An aspartate on the helical surface of the target, a four-helix bundle protein, meets loops from both chains of an antibody Fv. Acidic neighbours, a methionine and an arginine surround it. None of these binders has been made or tested, so every structure and outcome is computed.

Target sequence: MHGENPLRTRRKQFALRVMKLVDALPNTRAGDVIGRQVLRAATSVGANYRAAKRGRSRAEFCAKLGIVEEACDECSYWLELLCESGMVAAEALDDLMREANEVTAMVVASIRTARD

Starting Fv: VH: QVQLTESGPGLVAPSQSLSITCTVSGFSLSDSSIHWVRQPPGKGLEWLVVIEKDGDTGYNSALKSRLSISKDNSKSQVFLKMNSLQTDDTAMYYCARLSSLGYWGQGTTLTVSS VL: DIELTQSPATLSVTPGDSVSLSCRASQSVVKNLHWYQQKSHESPRLLIKYASLLESGIPSRFSGSGSGTDFTLSINSVETEDFGMYFCQQSLGGTRTFGGGTKLEIK

H: and L: mark the binder's heavy and light chains, each numbered sequentially; unprefixed residues are the target's. Each variant is built on and compared with the reference, the best design so far, initially the starting Fv.

L:Y50 hydrogen-bonds to the side chain and backbone of D94 and rests on M97, while L:L92 lies against E102 and A105. Is L:Y50→N + L:L92→W a gain or a loss for binding?

Prediction: Seemingly a large loss, with no reliable bound structure. Asparagine lacks tyrosine's reach and ring, and tryptophan is bulkier than leucine, but either could be responsible.

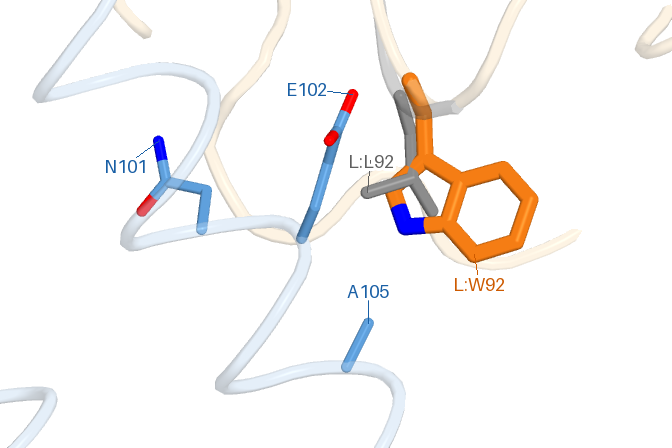
L:L92→W near N101, E102 and A105, with the old side chain gray, the new one orange and target residues blue, as in all close-ups. Throughout, dashed lines are the polar contacts of just the one model drawn; some don't hold up in repeat predictions, and the text doesn't count them.

H:L98 packs against E91 and D94, and L:R96 sits near the similarly charged R98. Would H:L98→I + L:R96→Q leave binding unaffected?

Prediction: No, binding would drop sharply, and the Fv's placement becomes uncertain. Removing a repulsion sounds helpful, but isoleucine's earlier branching may spoil the packing, or the arginine may have a structural role.

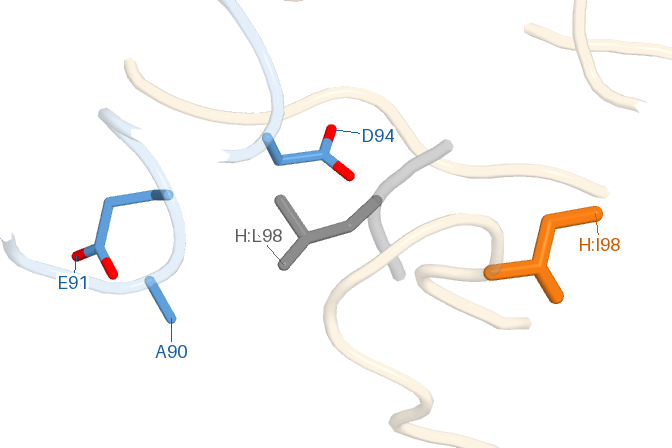
H:L98→I near A90, E91 and D94, superimposed on the reference pose.

H:G58, in CDR-H2, has no lasting contact with the target. Does H:G58→D improve binding?

Prediction: Yes, binding goes up, and this variant becomes the reference. The aspartate makes no steady contact either, although L:Y50 now also packs against R98. The effect may be indirect; the contacts do not reveal how it arises.

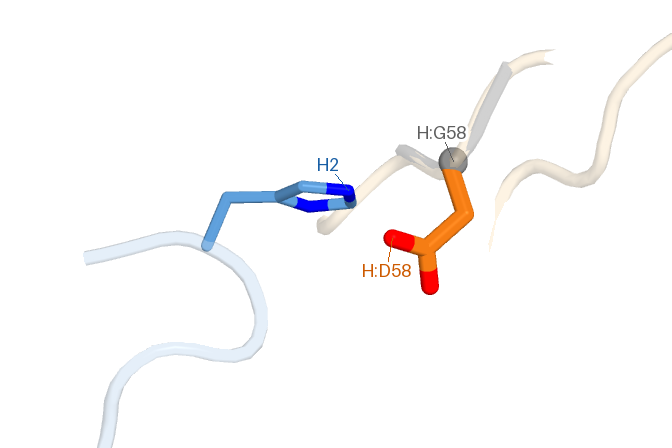
H:G58→D, shown with the target's histidine H2.

What affinity change is expected from L:L92→G, which removes the side chain lying against E102 and A105?

Prediction: None to speak of, so the reference stays. Glycine only grazes E102, suggesting that the leucine's packing contributes little.

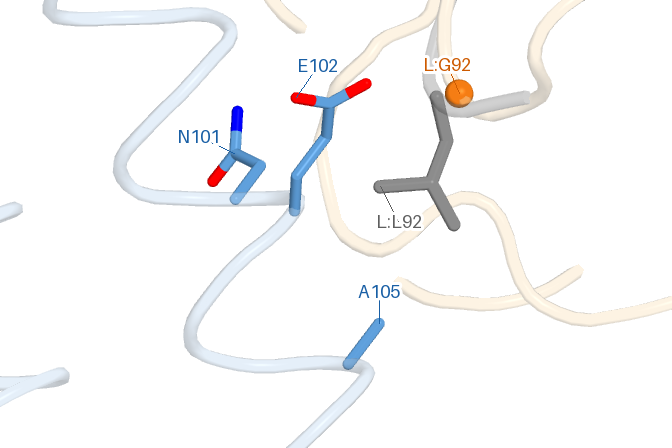
L:L92→G near N101, E102 and A105.

L:Y50 now lies against D94, M97 and R98 while hydrogen-bonding to D94, and L:L92 still touches E102 and A105. Is L:Y50→N + L:L92→V a gain or a loss?

Prediction: Seemingly a heavy loss, leaving no dependable model of the complex. Since position 92 tolerates glycine, suspicion falls on losing the tyrosine, though a poor fit for the branched valine cannot be excluded.

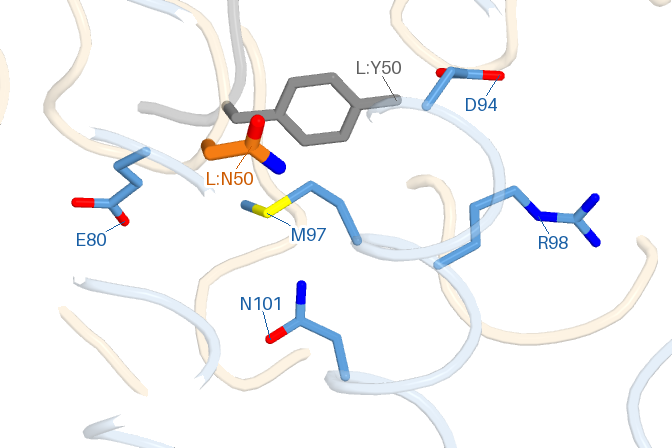
L:Y50→N near E80, D94, M97, R98 and N101.

L:S91 makes a backbone hydrogen bond with R98. Is it true that L:S91→R would leave binding unchanged?

Prediction: No, binding would fall steeply, and no clear binding mode emerges. A long, positive side chain may crowd the interface and repel R98, which already has L:R96 nearby.

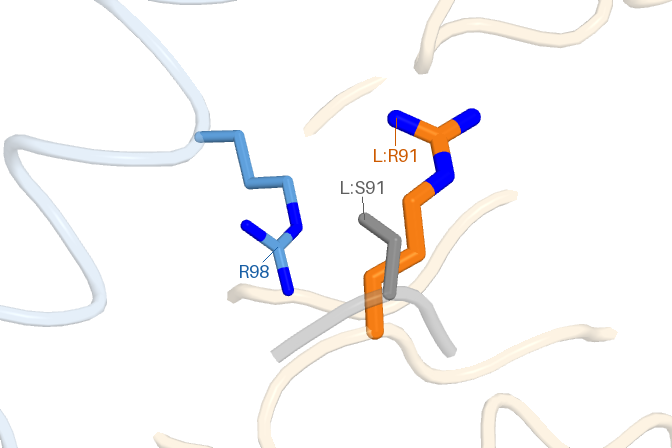
L:S91→R near R98, overlaid on the reference pose.

H:S100 hydrogen-bonds to D94 through both side chain and backbone, and L:L92 contacts E102 and A105. Does H:S100→T + L:L92→W make a better binder?

Prediction: No, it binds far worse and cannot be placed with confidence. Threonine keeps a hydroxyl, but its extra methyl might disturb the approach to D94. The tryptophan, present in an earlier large loss, is also a suspect.

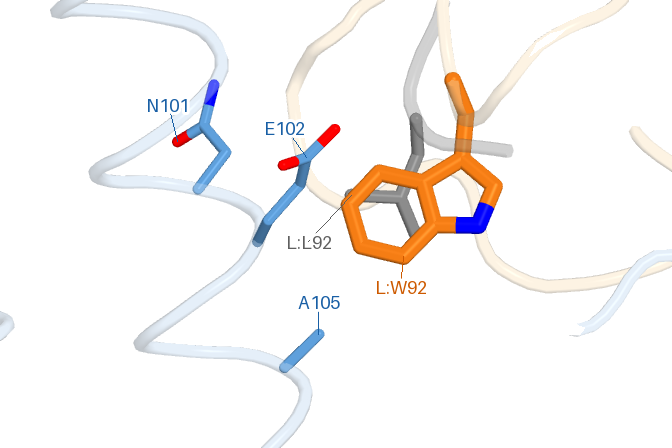
L:L92→W beside N101, E102 and A105.

L:Y50 spans D94, M97 and R98, and L:R96 lies close to R98. What is the expected affinity change for L:Y50→H + L:R96→E?

Prediction: A large decrease, with the bound arrangement unresolved. Glutamate could in principle attract R98, yet the pair shows no benefit. Histidine may be too short to replace tyrosine's bonds to D94, or the charge reversal may itself be harmful.

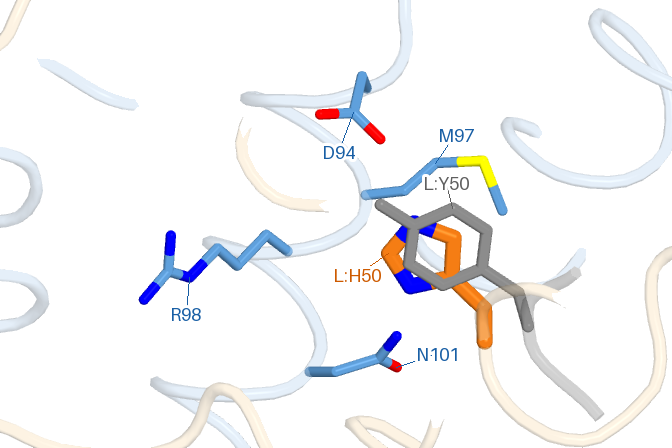
L:Y50→H near D94, M97, R98 and N101.

H:L98 rests against E91 and D94, while L:K31 forms a salt bridge with E80. Which way does H:L98→W + L:K31→R move binding?

Prediction: Seemingly far downward, and no trustworthy complex results. Arginine preserves the positive charge, so tryptophan's bulk is the more obvious concern, but neither replacement is tried alone.

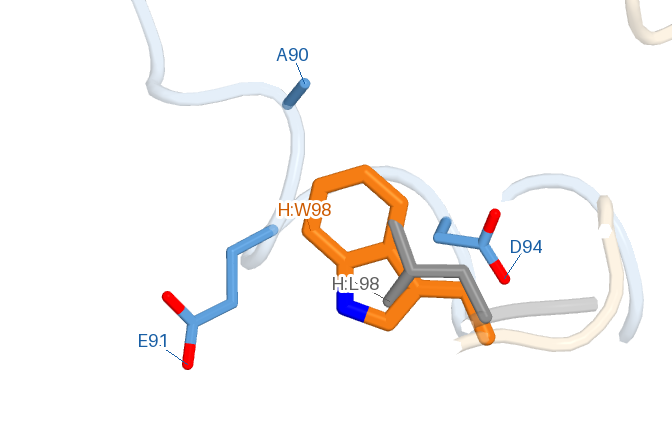
H:L98→W near A90, E91 and D94.

H:S99 makes a backbone hydrogen bond with D94 and touches R98, and H:S100 also bonds to D94. Would binding be unaffected by H:S99→R + H:S100→N?

Prediction: No, it would drop greatly, with no convincing docked position. Two larger side chains may keep the CDR-H3 backbone away from D94, and the arginine could also repel R98.

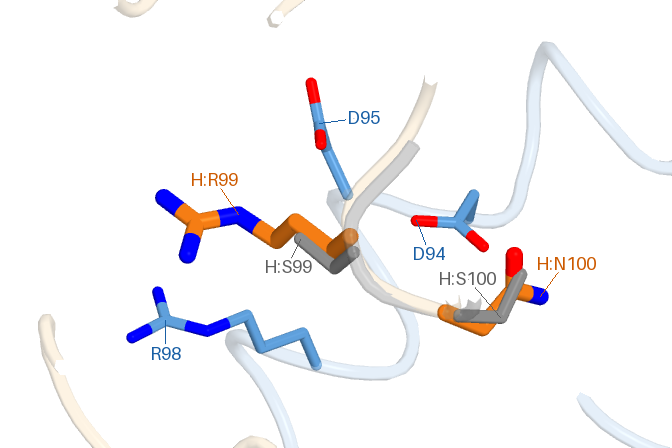
H:S99→R + H:S100→N near D94, D95 and R98, laid over the reference pose.

L:V30 packs against N101, T104 and A105, across the site from H:S100 and its bonds to D94. Does H:S100→N + L:V30→L strengthen binding?

Prediction: No, binding is much weaker and its geometry uncertain. The asparagine again accompanies a large loss, so the leucine's own effect remains unknown.

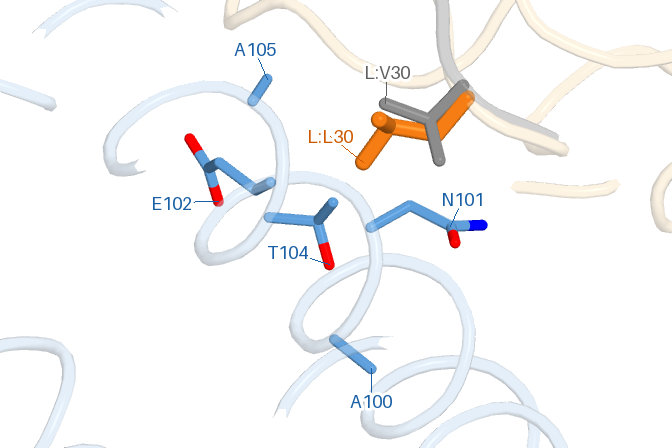
L:V30→L near A100, N101, E102, T104 and A105, superimposed on the reference pose.

What affinity change is expected from L:R96→D alone, which reverses the positive charge next to R98?

Prediction: A large decrease, and no reliable structure shows a new salt bridge. Glutamine and glutamate here also appear in losing variants. The arginine may support the loops or suit this acidic site overall, but its contacts do not explain the result.

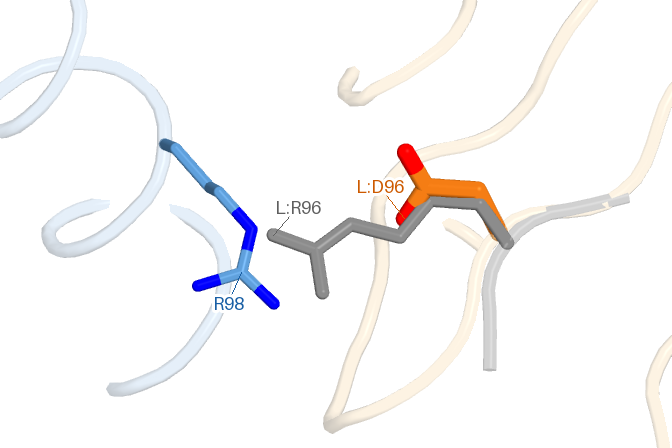
L:R96→D near R98, overlaid on the reference pose.

H:S100 offers D94 a hydroxyl as well as a backbone hydrogen bond. Is H:S100→R a gain or a loss?

Prediction: Seemingly a severe loss, with the Fv finding no clear position. Arginine complements aspartate in charge, but is probably too long where the loop approaches so closely.

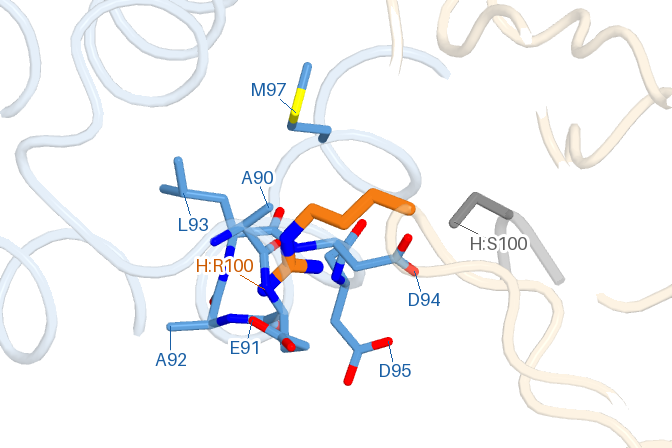
H:S100→R near A90 through D95 and M97, laid over the reference pose.

Is it true that H:S100→G, removing the hydroxyl that bonds to D94, would leave binding as it is?

Prediction: No, binding would drop sharply, again without a dependable complex. Crowding cannot explain this, since glycine is smaller. Together with the threonine, asparagine and arginine variants, it suggests that both serine's hydroxyl and its compact shape matter.

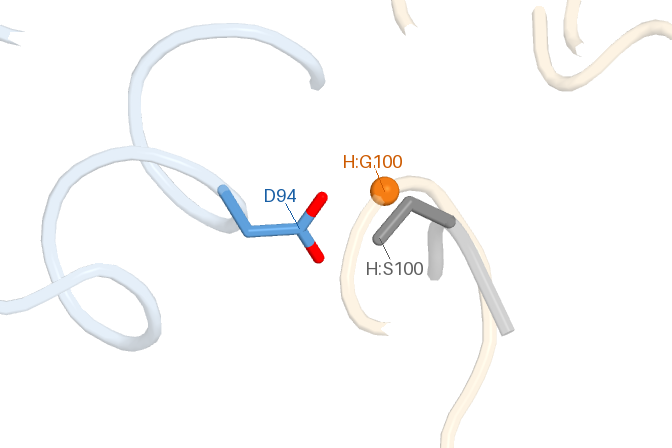
H:S100→G beside D94.

L:N32 hydrogen-bonds to N101 and packs against both N101 and R98. Does L:N32→H bind the target better?

Prediction: No, it binds far worse, and how it would sit is unclear. Histidine can form hydrogen bonds, but its larger, rigid ring may not fit where the amide does.

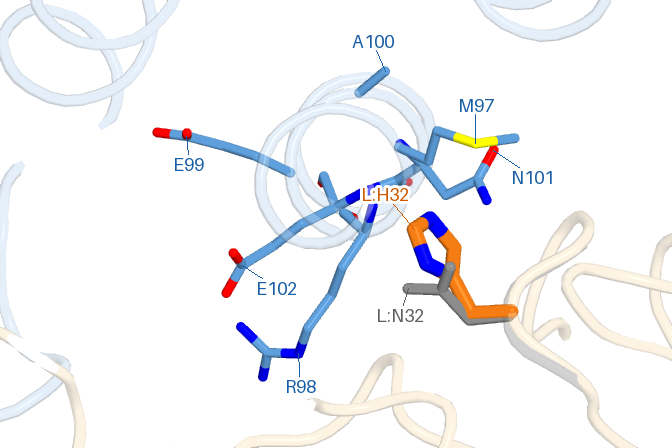
L:N32→H near M97 through E102, superimposed on the reference pose.

H:T57 has no regular target contact, while L:S91 has its backbone bond with R98. What affinity change is expected for H:T57→P + L:S91→G?

Prediction: Essentially none, and the reference is retained. Neither new residue touches the target steadily. H:S99 gains a hydrogen bond to D94, and L:K31 and L:N32 gain backbone bonds with N101. Meanwhile, L:N32 loses its earlier bond to N101, L:Y50 its packing on D94, and L:G93 its backbone bond with R98. These shifts may roughly cancel.

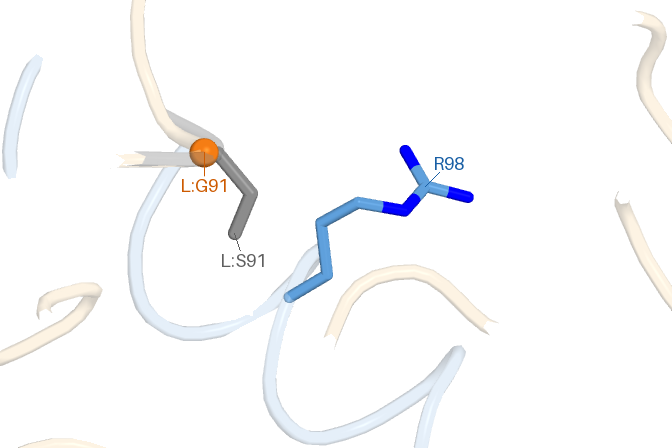
L:S91→G near R98.

L:S52 makes no lasting contact with the target, and L:L92 lies against E102 and A105. Is L:S52→K + L:L92→M a gain or a loss?

Prediction: Seemingly a gain, and this variant becomes the reference. The lysine joins L:K31 in forming a salt bridge with E80, while the flexible methionine keeps the leucine's contacts and adds N101. Both are plausible contributors, and their shares cannot be separated.

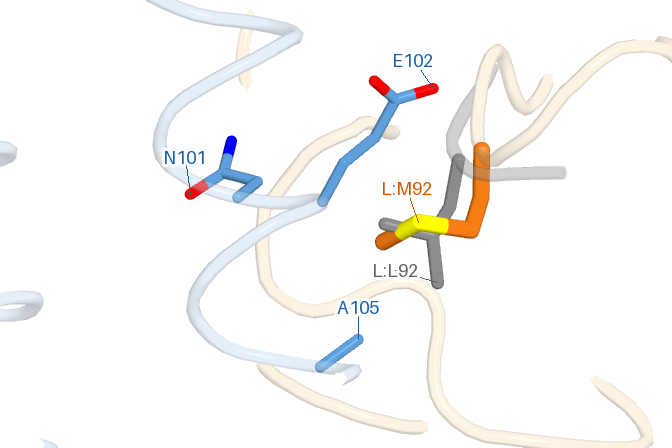
L:L92→M near N101, E102 and A105.

The best design overall carries H:G58→D + L:S52→K + L:L92→M. It is predicted to bind far better than the starting Fv, with a confidently modelled interface.

Final Fv: VH: QVQLTESGPGLVAPSQSLSITCTVSGFSLSDSSIHWVRQPPGKGLEWLVVIEKDGDTDYNSALKSRLSISKDNSKSQVFLKMNSLQTDDTAMYYCARLSSLGYWGQGTTLTVSS VL: DIELTQSPATLSVTPGDSVSLSCRASQSVVKNLHWYQQKSHESPRLLIKYAKLLESGIPSRFSGSGSGTDFTLSINSVETEDFGMYFCQQSMGGTRTFGGGTKLEIK

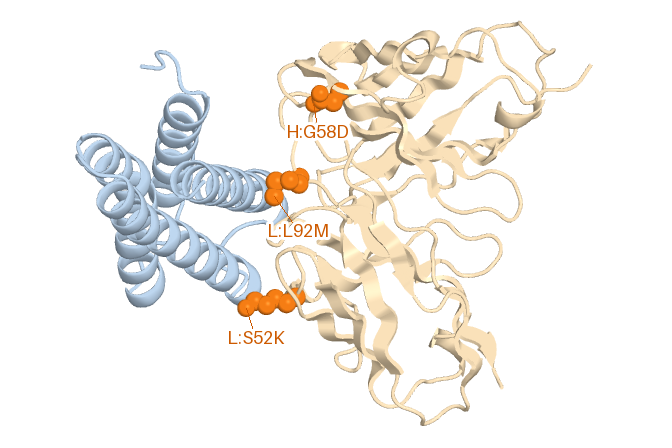
The final complex, with the target pale blue, the binder pale orange and the side chains that differ from the start as orange spheres.

What does this target want from a binder? The predictions favor close hydrogen bonding to D94 from H:S99, H:S100 and L:Y50. The case for serine at H:S100 is strongest; the case for L:Y50, whose ring also covers M97 and R98, rests on paired replacements. They also favor the compact amide of L:N32 against N101, a small residue at L:S91, and keeping L:R96 despite its proximity to R98.

Around this centre, the best model pairs positive side chains with the target's acids: H:K53 with D95, H:R97 with E91, and L:K31 and L:K52 with E80. Moderately sized nonpolar residues at H:L98, L:V30, L:L53 and L:M92 supply packing, though light-chain position 92 tolerates glycine. H:D58 is favored without any steady contact.

The predictions argue against adding bulk near D94, R98 or N101, removing the H:S100 hydroxyl, and choosing a central replacement for its charge alone. The gains come instead in variants that leave the central hydrogen-bonding residues in place and change the periphery.